Side-chain changes in a nanobody modelled against a Bacillota SCP domain

A phenylalanine projects from a helix at this site on an SCP domain-containing protein from Bacillota. Charged residues share its helix, and a strand and two histidines lie nearby. The binder is a 122-residue nanobody. All structures and effects on binding described here are computed, and none is measured in a laboratory.

Target sequence: MAELVNAERLAAGLQPLRLDPGLSRVARLKSRDFVTGGYFGHESPTYGSPFEMMKQFGFTYRMAGENIALGHRTPEQVHEAWMNSPGHRSNILNPDFDTIGVGYYEYGWTQMFIQSR

Starting nanobody: QVQLQESGGGLVQAGGSLRLSCAASGNLSSNYDMGWYRQAPGKEREFVASISVSGRTLYADSVKGRFTISRDNAKNTVYLQMNSLKPEDTAVYYCAVMLPTIGGDAIEETYWGQGTQVTVSS

Folding the sequences together gives this model.
């Protein structure tokens, strides 16, 4: 999934995002949270907003964003769907982000983006 | 224009207390999430505390039980009460506002003030 994002960014003349293992763990927790919790949305009954969640797990940023999806079976399918959605594409192609975390749990997909500098 | 001005920093003995204040421009404290960050010499800036528009608070584990964030929307001011201070709390403390940004799906931008120095001596 991170490779697909970085291929898209390089094709658009942007710098690649650094894949952060810690942020990916948070992204996977988000996917697990909405799949097991029976909800789909950025606000979690357990963790609050994605931004509260990132702060709770020790991330500092100038800017942060989140993309979520549910039901796609492959990384390629979810990437195509996000690129065809203006809001999701805007996060993937945001020139200010430098870091990405990616998470998957039972057809739940999460990307978390930060500008760390 | 986002303008944030911290005050209340200084030198304090370990075990002591300080209260930091942040004067925010316009009505930022009533309309947006506010917070405190800190940066010790040679370290990256780290989250300390936040308070949401609805009043929900969040704290870094290292400060839970010792620090309390609050705000007075009538004064457009955010506070950080710091008790039981340790030398490890020595840092520049930054007030922050967290704003949504147009164009992304679920996006947040952080703006920081200039900072106020807190020094805790042993």
């Amino acid at each position: 999934m991170a490779e697909l994002v970085n291929a898209e960014r390089l094709a658009a003349g942007l710098q690649p995002l650094r894949l952060d293992p810690g942020l990916s763990r948070v992204a996977r927790l988000k996917s697990r949270d909405f799949v097991t919790g029976g909800y789909f949305g950025h606000e979690s009954p357990t963790y609050g907003s994605p931004f509260e969640m990132m702060k709770q797990f020790g991330f500092t940023y100038r800017m942060a964003g989140e993309n979520i999806a549910l039901g796609h079976r492959t990384p390629e399918q979810v990437h195509e769907a996000w690129m065809n959605s203006p809001g999701h594409r805007s996060n993937i192609l945001n020139p200010d982000f430098d870091t990405i975390g990616v998470g998957y749990y039972e057809y739940g997909w999460t990307q978390m983006f930060i500008q760390s500098r | 224009q986002v303008q944030l001005q911290e005050s209340g920093g200084g030198l304090v003995q370990a075990g002591g207390s300080l209260r930091l204040s942040c004067a925010a421009s316009g009505n930022l404290s009533s309309n947006y999430d506010m917070g405190w960050y800190r940066q010790a010499p040679g370290k990256e800036r780290e989250f300390v505390a936040s308070i949401s528009v609805s009043g929900r608070t969040l704290y870094a584990d290292s400060v839970k039980g010792r620090f309390t964030i609050s705000r007075d929307n009538a004064k457009n001011t955010v506070y950080l009460q710091m008790n039981s201070l340790k030398p490890e709390d020595t840092a520049v403390y930054y007030c922050a506002v967290m704003l949504p940004t147009i164009g992304g799906d679920a996006i947040e931008e952080t703006y920081w003030g200039q900072g106020t120095q807190v020094t805790v001596s042993s």

Numbering is sequential along each chain and follows no antibody scheme. At the start, the nanobody's third binding loop, CDR3, pairs its backbone with the target strand at Arg62, Ala64 and Glu66. Arg56 of CDR2 meets target Glu43 and Glu52, while framework residues lie against target Lys55 and Thr60 to Arg62. Each round changes the nanobody and compares it with the parent sequence, the best design up to that point.

In round 1, with alanine in place of Pro100 in CDR3, predicted binding is higher. Proline has no consistent target contact, whereas alanine rests against target Phe51. Nanobody Ile102 also gains contact with target His42 and Phe51, and the Gly104 backbone hydrogen-bonds to target His88. Removing proline's constraint may let the loop settle closer. Ala100 enters the parent sequence.

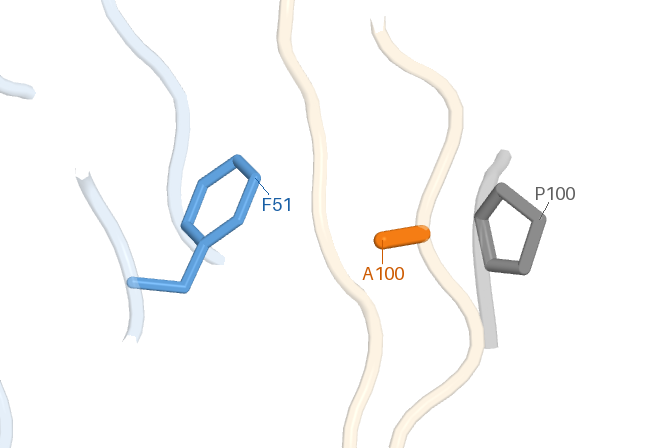
Alanine in place of Pro100 beside target Phe51, with the old side chain gray, the new one orange and target residues blue. Throughout, dashed lines are the polar contacts of just the one model drawn; only those that persist from model to model count as bonds in the text.

Round 2 puts lysine in place of Asp105 and glycine in place of Thr110, and the variant is expected to bind far less tightly. In the parent, Asp105 touches target Gly87, and Thr110 hydrogen-bonds to the backbone of target Tyr61 and Arg62. The variant has no reliable pose. Glycine could loosen the strand pairing, or lysine could fit poorly. Neither is kept.

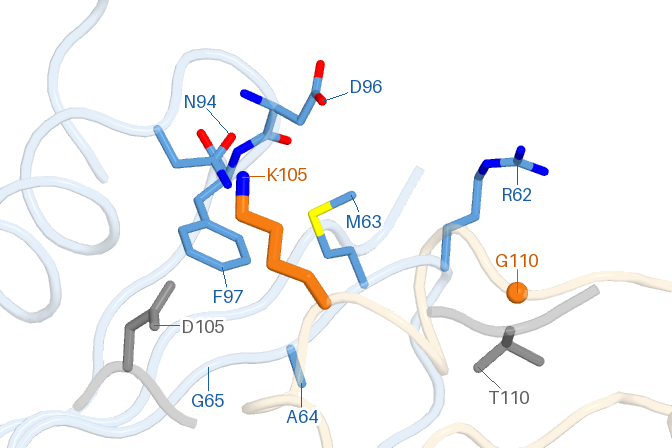
Lysine in place of Asp105 and glycine in place of Thr110, laid onto the parent's pose, with target Arg62 to Gly65, Asn94, Asp96 and Phe97.

Round 3, with tyrosine in place of Asp33 in CDR1 and tryptophan in place of Glu108, gives a much poorer predicted interface. Asp33 sits near the like charge of target Glu52, while Glu108 forms a salt bridge with target Lys55 and a hydrogen bond with Tyr61. Tryptophan cannot supply that charge and may be too bulky, but no pose is dependable enough to tell. The parent stands.

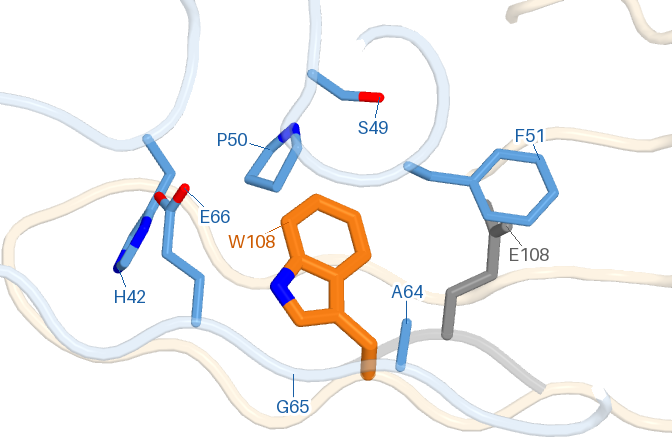
Tryptophan in place of Glu108, with target His42, Pro50, Phe51 and Ala64 to Glu66.

In round 4, lysine in place of Arg56 with methionine in place of Ile107 appears detrimental to predicted binding. Lysine preserves the salt bridge to target Glu52. Methionine reaches target Met63 but misses Phe97, both of which isoleucine contacts. Poorer hydrophobic packing may contribute, although the two effects are not separated. Both changes are dropped.

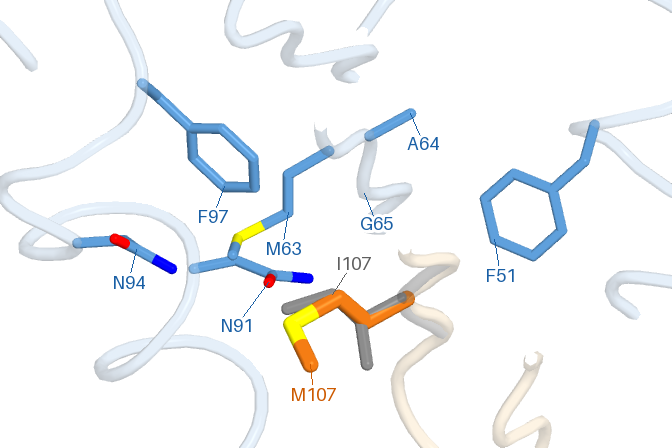
Methionine in place of Ile107, with target Phe51, Met63 and Phe97.

In round 5, with arginine in place of Glu109 and isoleucine in place of Thr110, predicted affinity increases. Arginine lies against target Met63 as glutamate does, and the charge reversal may suit nearby target Asp96. Isoleucine keeps the backbone pairing with target Arg62 and trades threonine's hydrogen bond to the Tyr61 backbone for packing against that residue. Either could explain the gain, and both are carried forward.

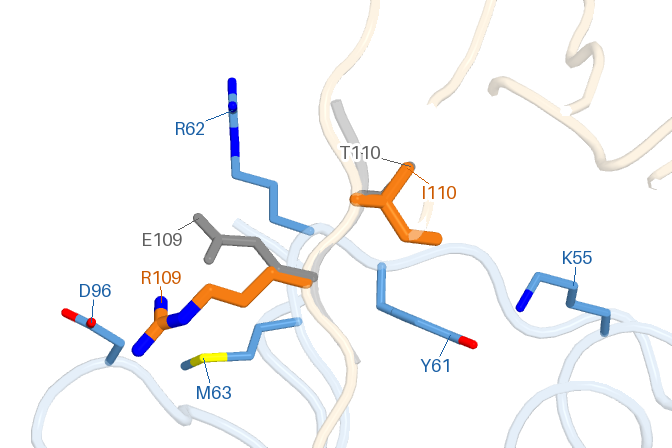
Arginine in place of Glu109 and isoleucine in place of Thr110, with target Tyr61, Arg62, Met63 and Asp96.

For round 6, with threonine in place of Ser52 in CDR2 and asparagine in place of Asp105, modelled binding is stronger. Threonine grazes target Glu52, where serine has no lasting contact. Asparagine stays against target Gly87 and His88 and adds a hydrogen bond to the Gly87 backbone, plausibly because its amide can donate one. The credit cannot be divided, and both join the parent sequence.

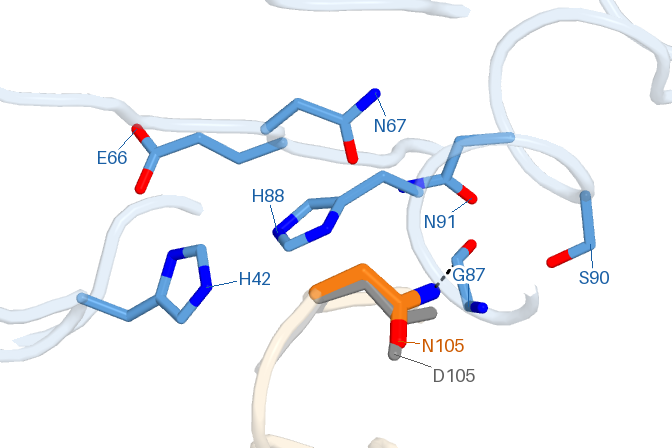
Asparagine in place of Asp105, with target Gly87, His88, Ser90 and Asn91.

The round 7 variant, with glycine in place of Arg56 and aspartate in place of Asn105, is predicted to bind less tightly. Glycine gives up the salt bridges to target Glu43 and Glu52, and aspartate loses the hydrogen bond to target Gly87. Either loss could matter, and the parent is retained.

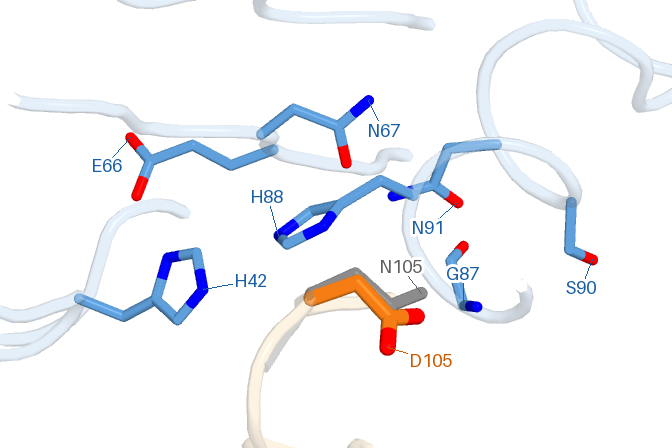
Aspartate in place of Asn105, with target His42, Gly87, His88 and Asn91.

In round 8, with tyrosine in place of Asn105 and valine in place of Ile107, the computed interface is about as good as the parent's. Tyrosine contacts target Gly87 and His88 without the hydrogen bond, and the shorter valine keeps target Met63 but loses Phe97. Nanobody Arg109 gains a salt bridge to target Asp96, which may offset these losses. Neither change is adopted.

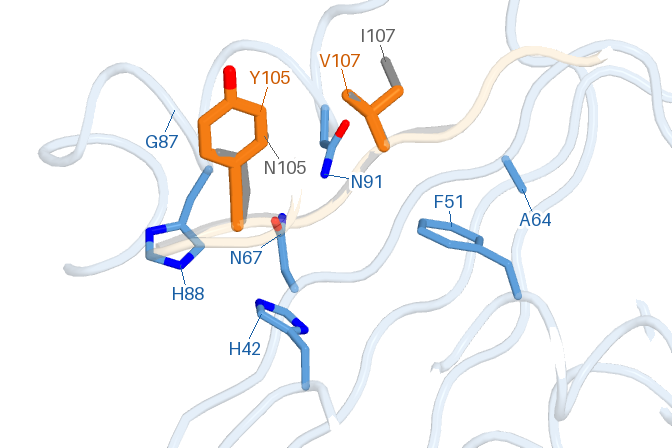
Tyrosine in place of Asn105 and valine in place of Ile107, with target Phe51, Ala64, Gly87 and His88.

In round 9, leucine in place of both Glu108 and Arg109 appears severely detrimental to predicted binding. No credible pose emerges. Leucine could in principle cover target Phe51 and Met63, as the old side chains do, but it cannot reproduce the polar bonds from Glu108 to target Lys55 and Tyr61. The pair is discarded.

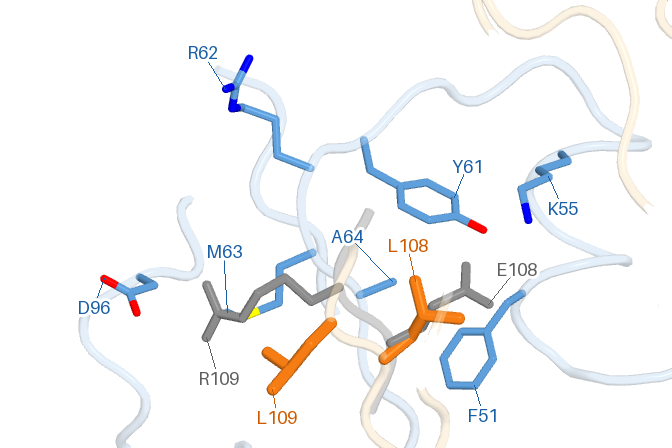
Leucine in place of Glu108 and Arg109, with target Phe51, Lys55, Tyr61 and Met63.

In round 10, with methionine in place of Glu108 alone, predicted affinity falls sharply. Methionine packs against target Phe51 and Tyr61 and keeps the backbone pairing with Ala64, but the Lys55 salt bridge and Tyr61 hydrogen bond disappear. A bridge from nanobody Arg109 to target Asp96 does not compensate. This single change suggests that the carboxylate is what matters, consistent with rounds 3 and 9. Glu108 stays.

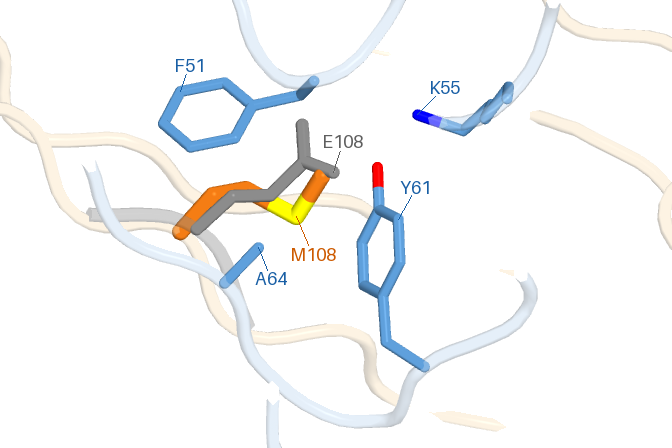
Methionine in place of Glu108, with target Phe51, Lys55, Tyr61 and Ala64.

For round 11, with tryptophan in place of Thr52 and tyrosine in place of Arg109, predicted binding is much lower. Tryptophan presses against target Glu52, tyrosine maintains contact with target Met63, and nanobody Arg56 loses its bridge to target Glu43. These modest differences do not explain so large a drop, though crowding or the lost positive charge may contribute. The parent is unchanged.

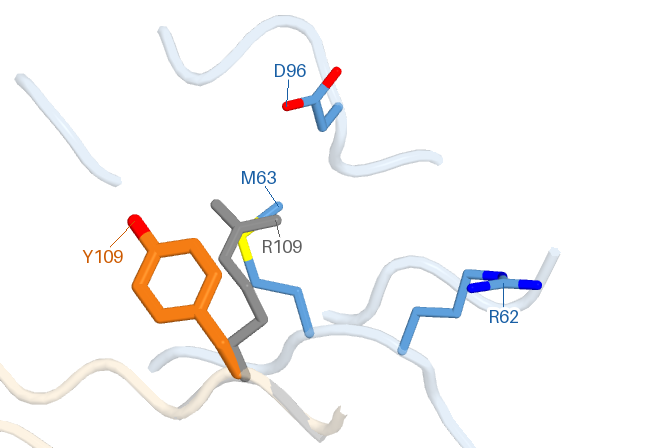
Tyrosine in place of Arg109, with target Arg62, Met63 and Asp96.

The round 12 variant, with glutamate in place of Ala106, is expected to bind less tightly. Glutamate retains contact with target His42 and Phe51 and pairs with the Glu66 backbone, but the backbone hydrogen bond to target Asn91 is lost. Nanobody Ala100 and Ile102 also lose their packing, suggesting that the larger, charged side chain displaces the loop. Alanine is retained.

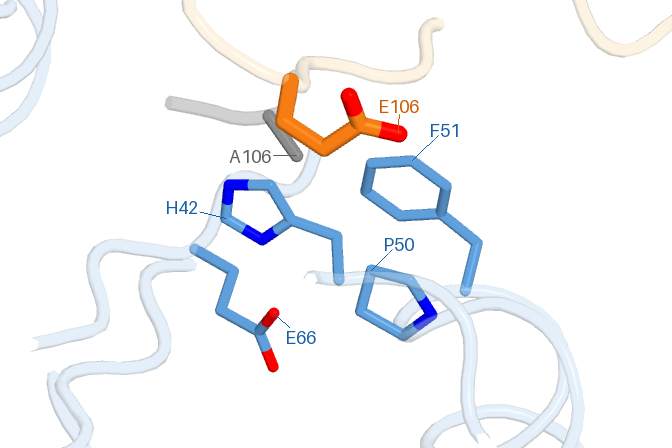
Glutamate in place of Ala106, with target His42, Pro50, Phe51 and Glu66.

Round 13 puts threonine in place of both Gly104 and Asn105, and the modelled interface is roughly equal to the parent's. Position 104 keeps its backbone hydrogen bond to target His42 but loses the one to His88, and position 105 loses its bond to target Gly87. The contacts from nanobody Arg56 to target Glu43 and from Ile107 to target Phe97 also lapse. None seems indispensable, and the parent stands.

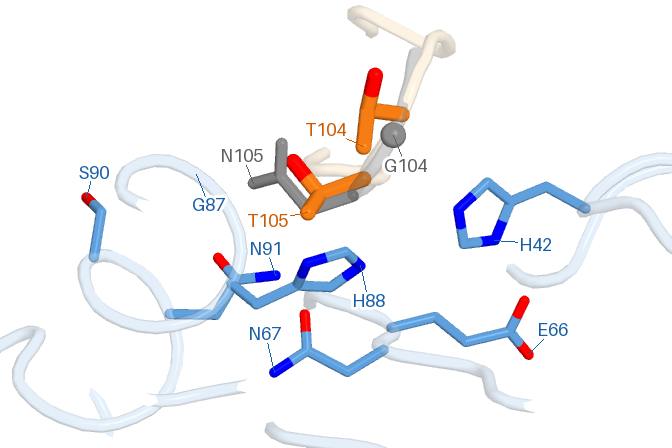
Threonine in place of Gly104 and Asn105, with target His42, Gly87 and His88.

In round 14, aspartate in place of Thr52 with valine in place of Ile110 appears unfavorable for predicted binding. Aspartate makes no consistent contact and may be repelled by target Glu52, while nanobody Arg56 loses target Glu43. Valine preserves isoleucine's contacts with target Tyr61 and Arg62, though with a smaller side chain. The cause remains unresolved, and neither is kept.

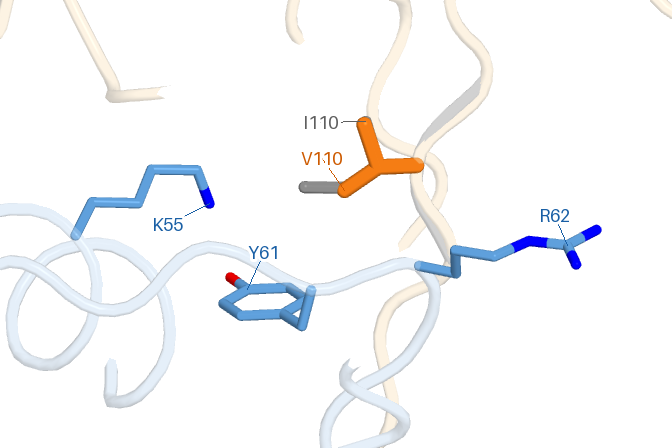
Valine in place of Ile110, with target Lys55, Tyr61 and Arg62.

In round 15, with phenylalanine in place of Ile102 and glycine in place of Asn105, predicted affinity is about maintained. Phenylalanine covers target His42 and Phe51 as isoleucine does. Glycine loses the hydrogen bond to target Gly87 and only brushes its surroundings, again suggesting a tolerant position. The parent remains.

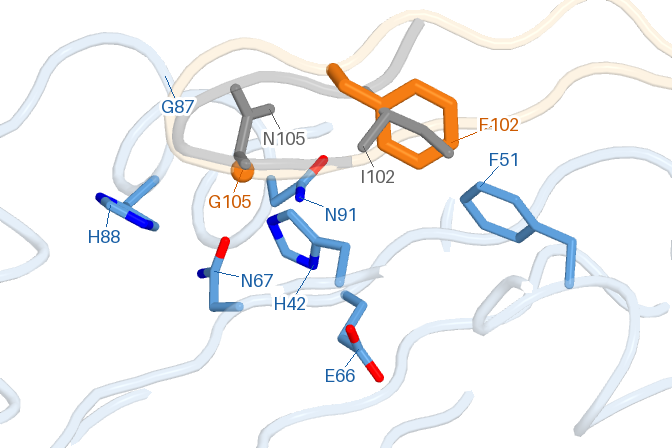
Phenylalanine in place of Ile102 and glycine in place of Asn105, with target His42, Phe51, Gly87 and His88.

For round 16, with tyrosine in place of Arg56, computed binding is lower. Tyrosine lies against target Glu52 but forms neither of arginine's salt bridges, and a bridge gained between nanobody Arg109 and target Asp96 does not make up the difference. Packing seems a poor substitute for positive charge on this acidic patch. Arg56 stays.

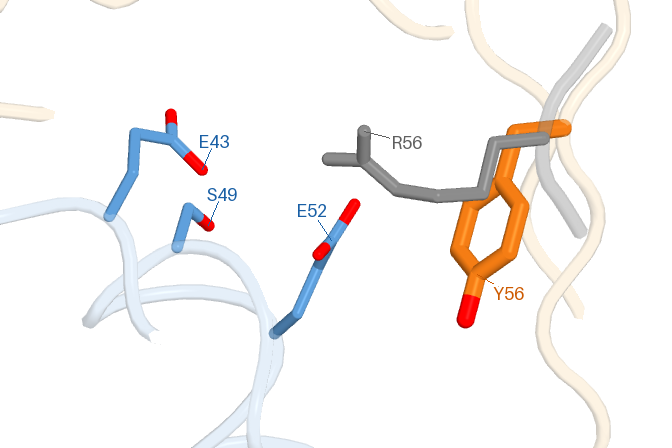
Tyrosine in place of Arg56, with target Glu43, Ser49 and Glu52.

The best design overall comes from round 6 and carries Thr52, Ala100, Asn105, Arg109 and Ile110. Its interface is modelled with confidence, and it is predicted to bind far better than the start.

Final nanobody: QVQLQESGGGLVQAGGSLRLSCAASGNLSSNYDMGWYRQAPGKEREFVASITVSGRTLYADSVKGRFTISRDNAKNTVYLQMNSLKPEDTAVYYCAVMLATIGGNAIERIYWGQGTQVTVSS

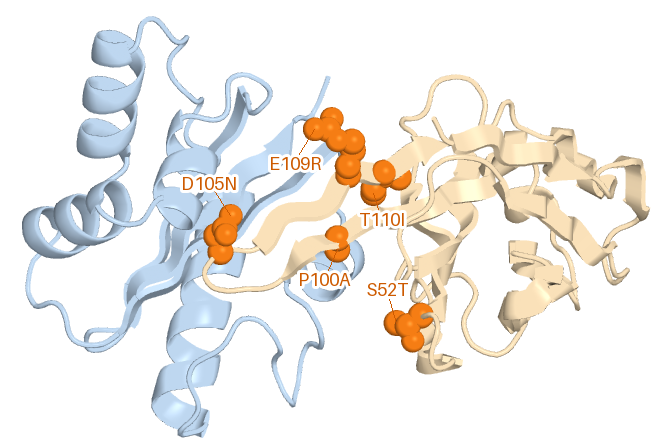
The final complex, with the target pale blue, the nanobody pale orange and the side chains that differ from the start as orange spheres.

The predictions favor a CDR3 that pairs with the target strand and sets matching charges beside it. The clearest preference is glutamate at binder position 108, facing target Lys55 and Tyr61, followed by arginine at 56, facing target Glu43 and Glu52. Around target Phe51, alanine suits binder positions 100 and 106, while 102 accepts isoleucine or phenylalanine. Branched hydrophobic side chains fit at 107, against target Met63, and at 110, against target Tyr61. Arginine at 109 and threonine at 52 are supported only in combination with other changes, and position 105 tolerates several neutral residues.

The models argue against hydrophobic replacements for Glu108, tyrosine at 56, proline at 100 and glutamate at 106. Paired changes also counsel caution with tryptophan or aspartate at 52, lysine at 105, leucine or tyrosine at 109 and glycine at 110.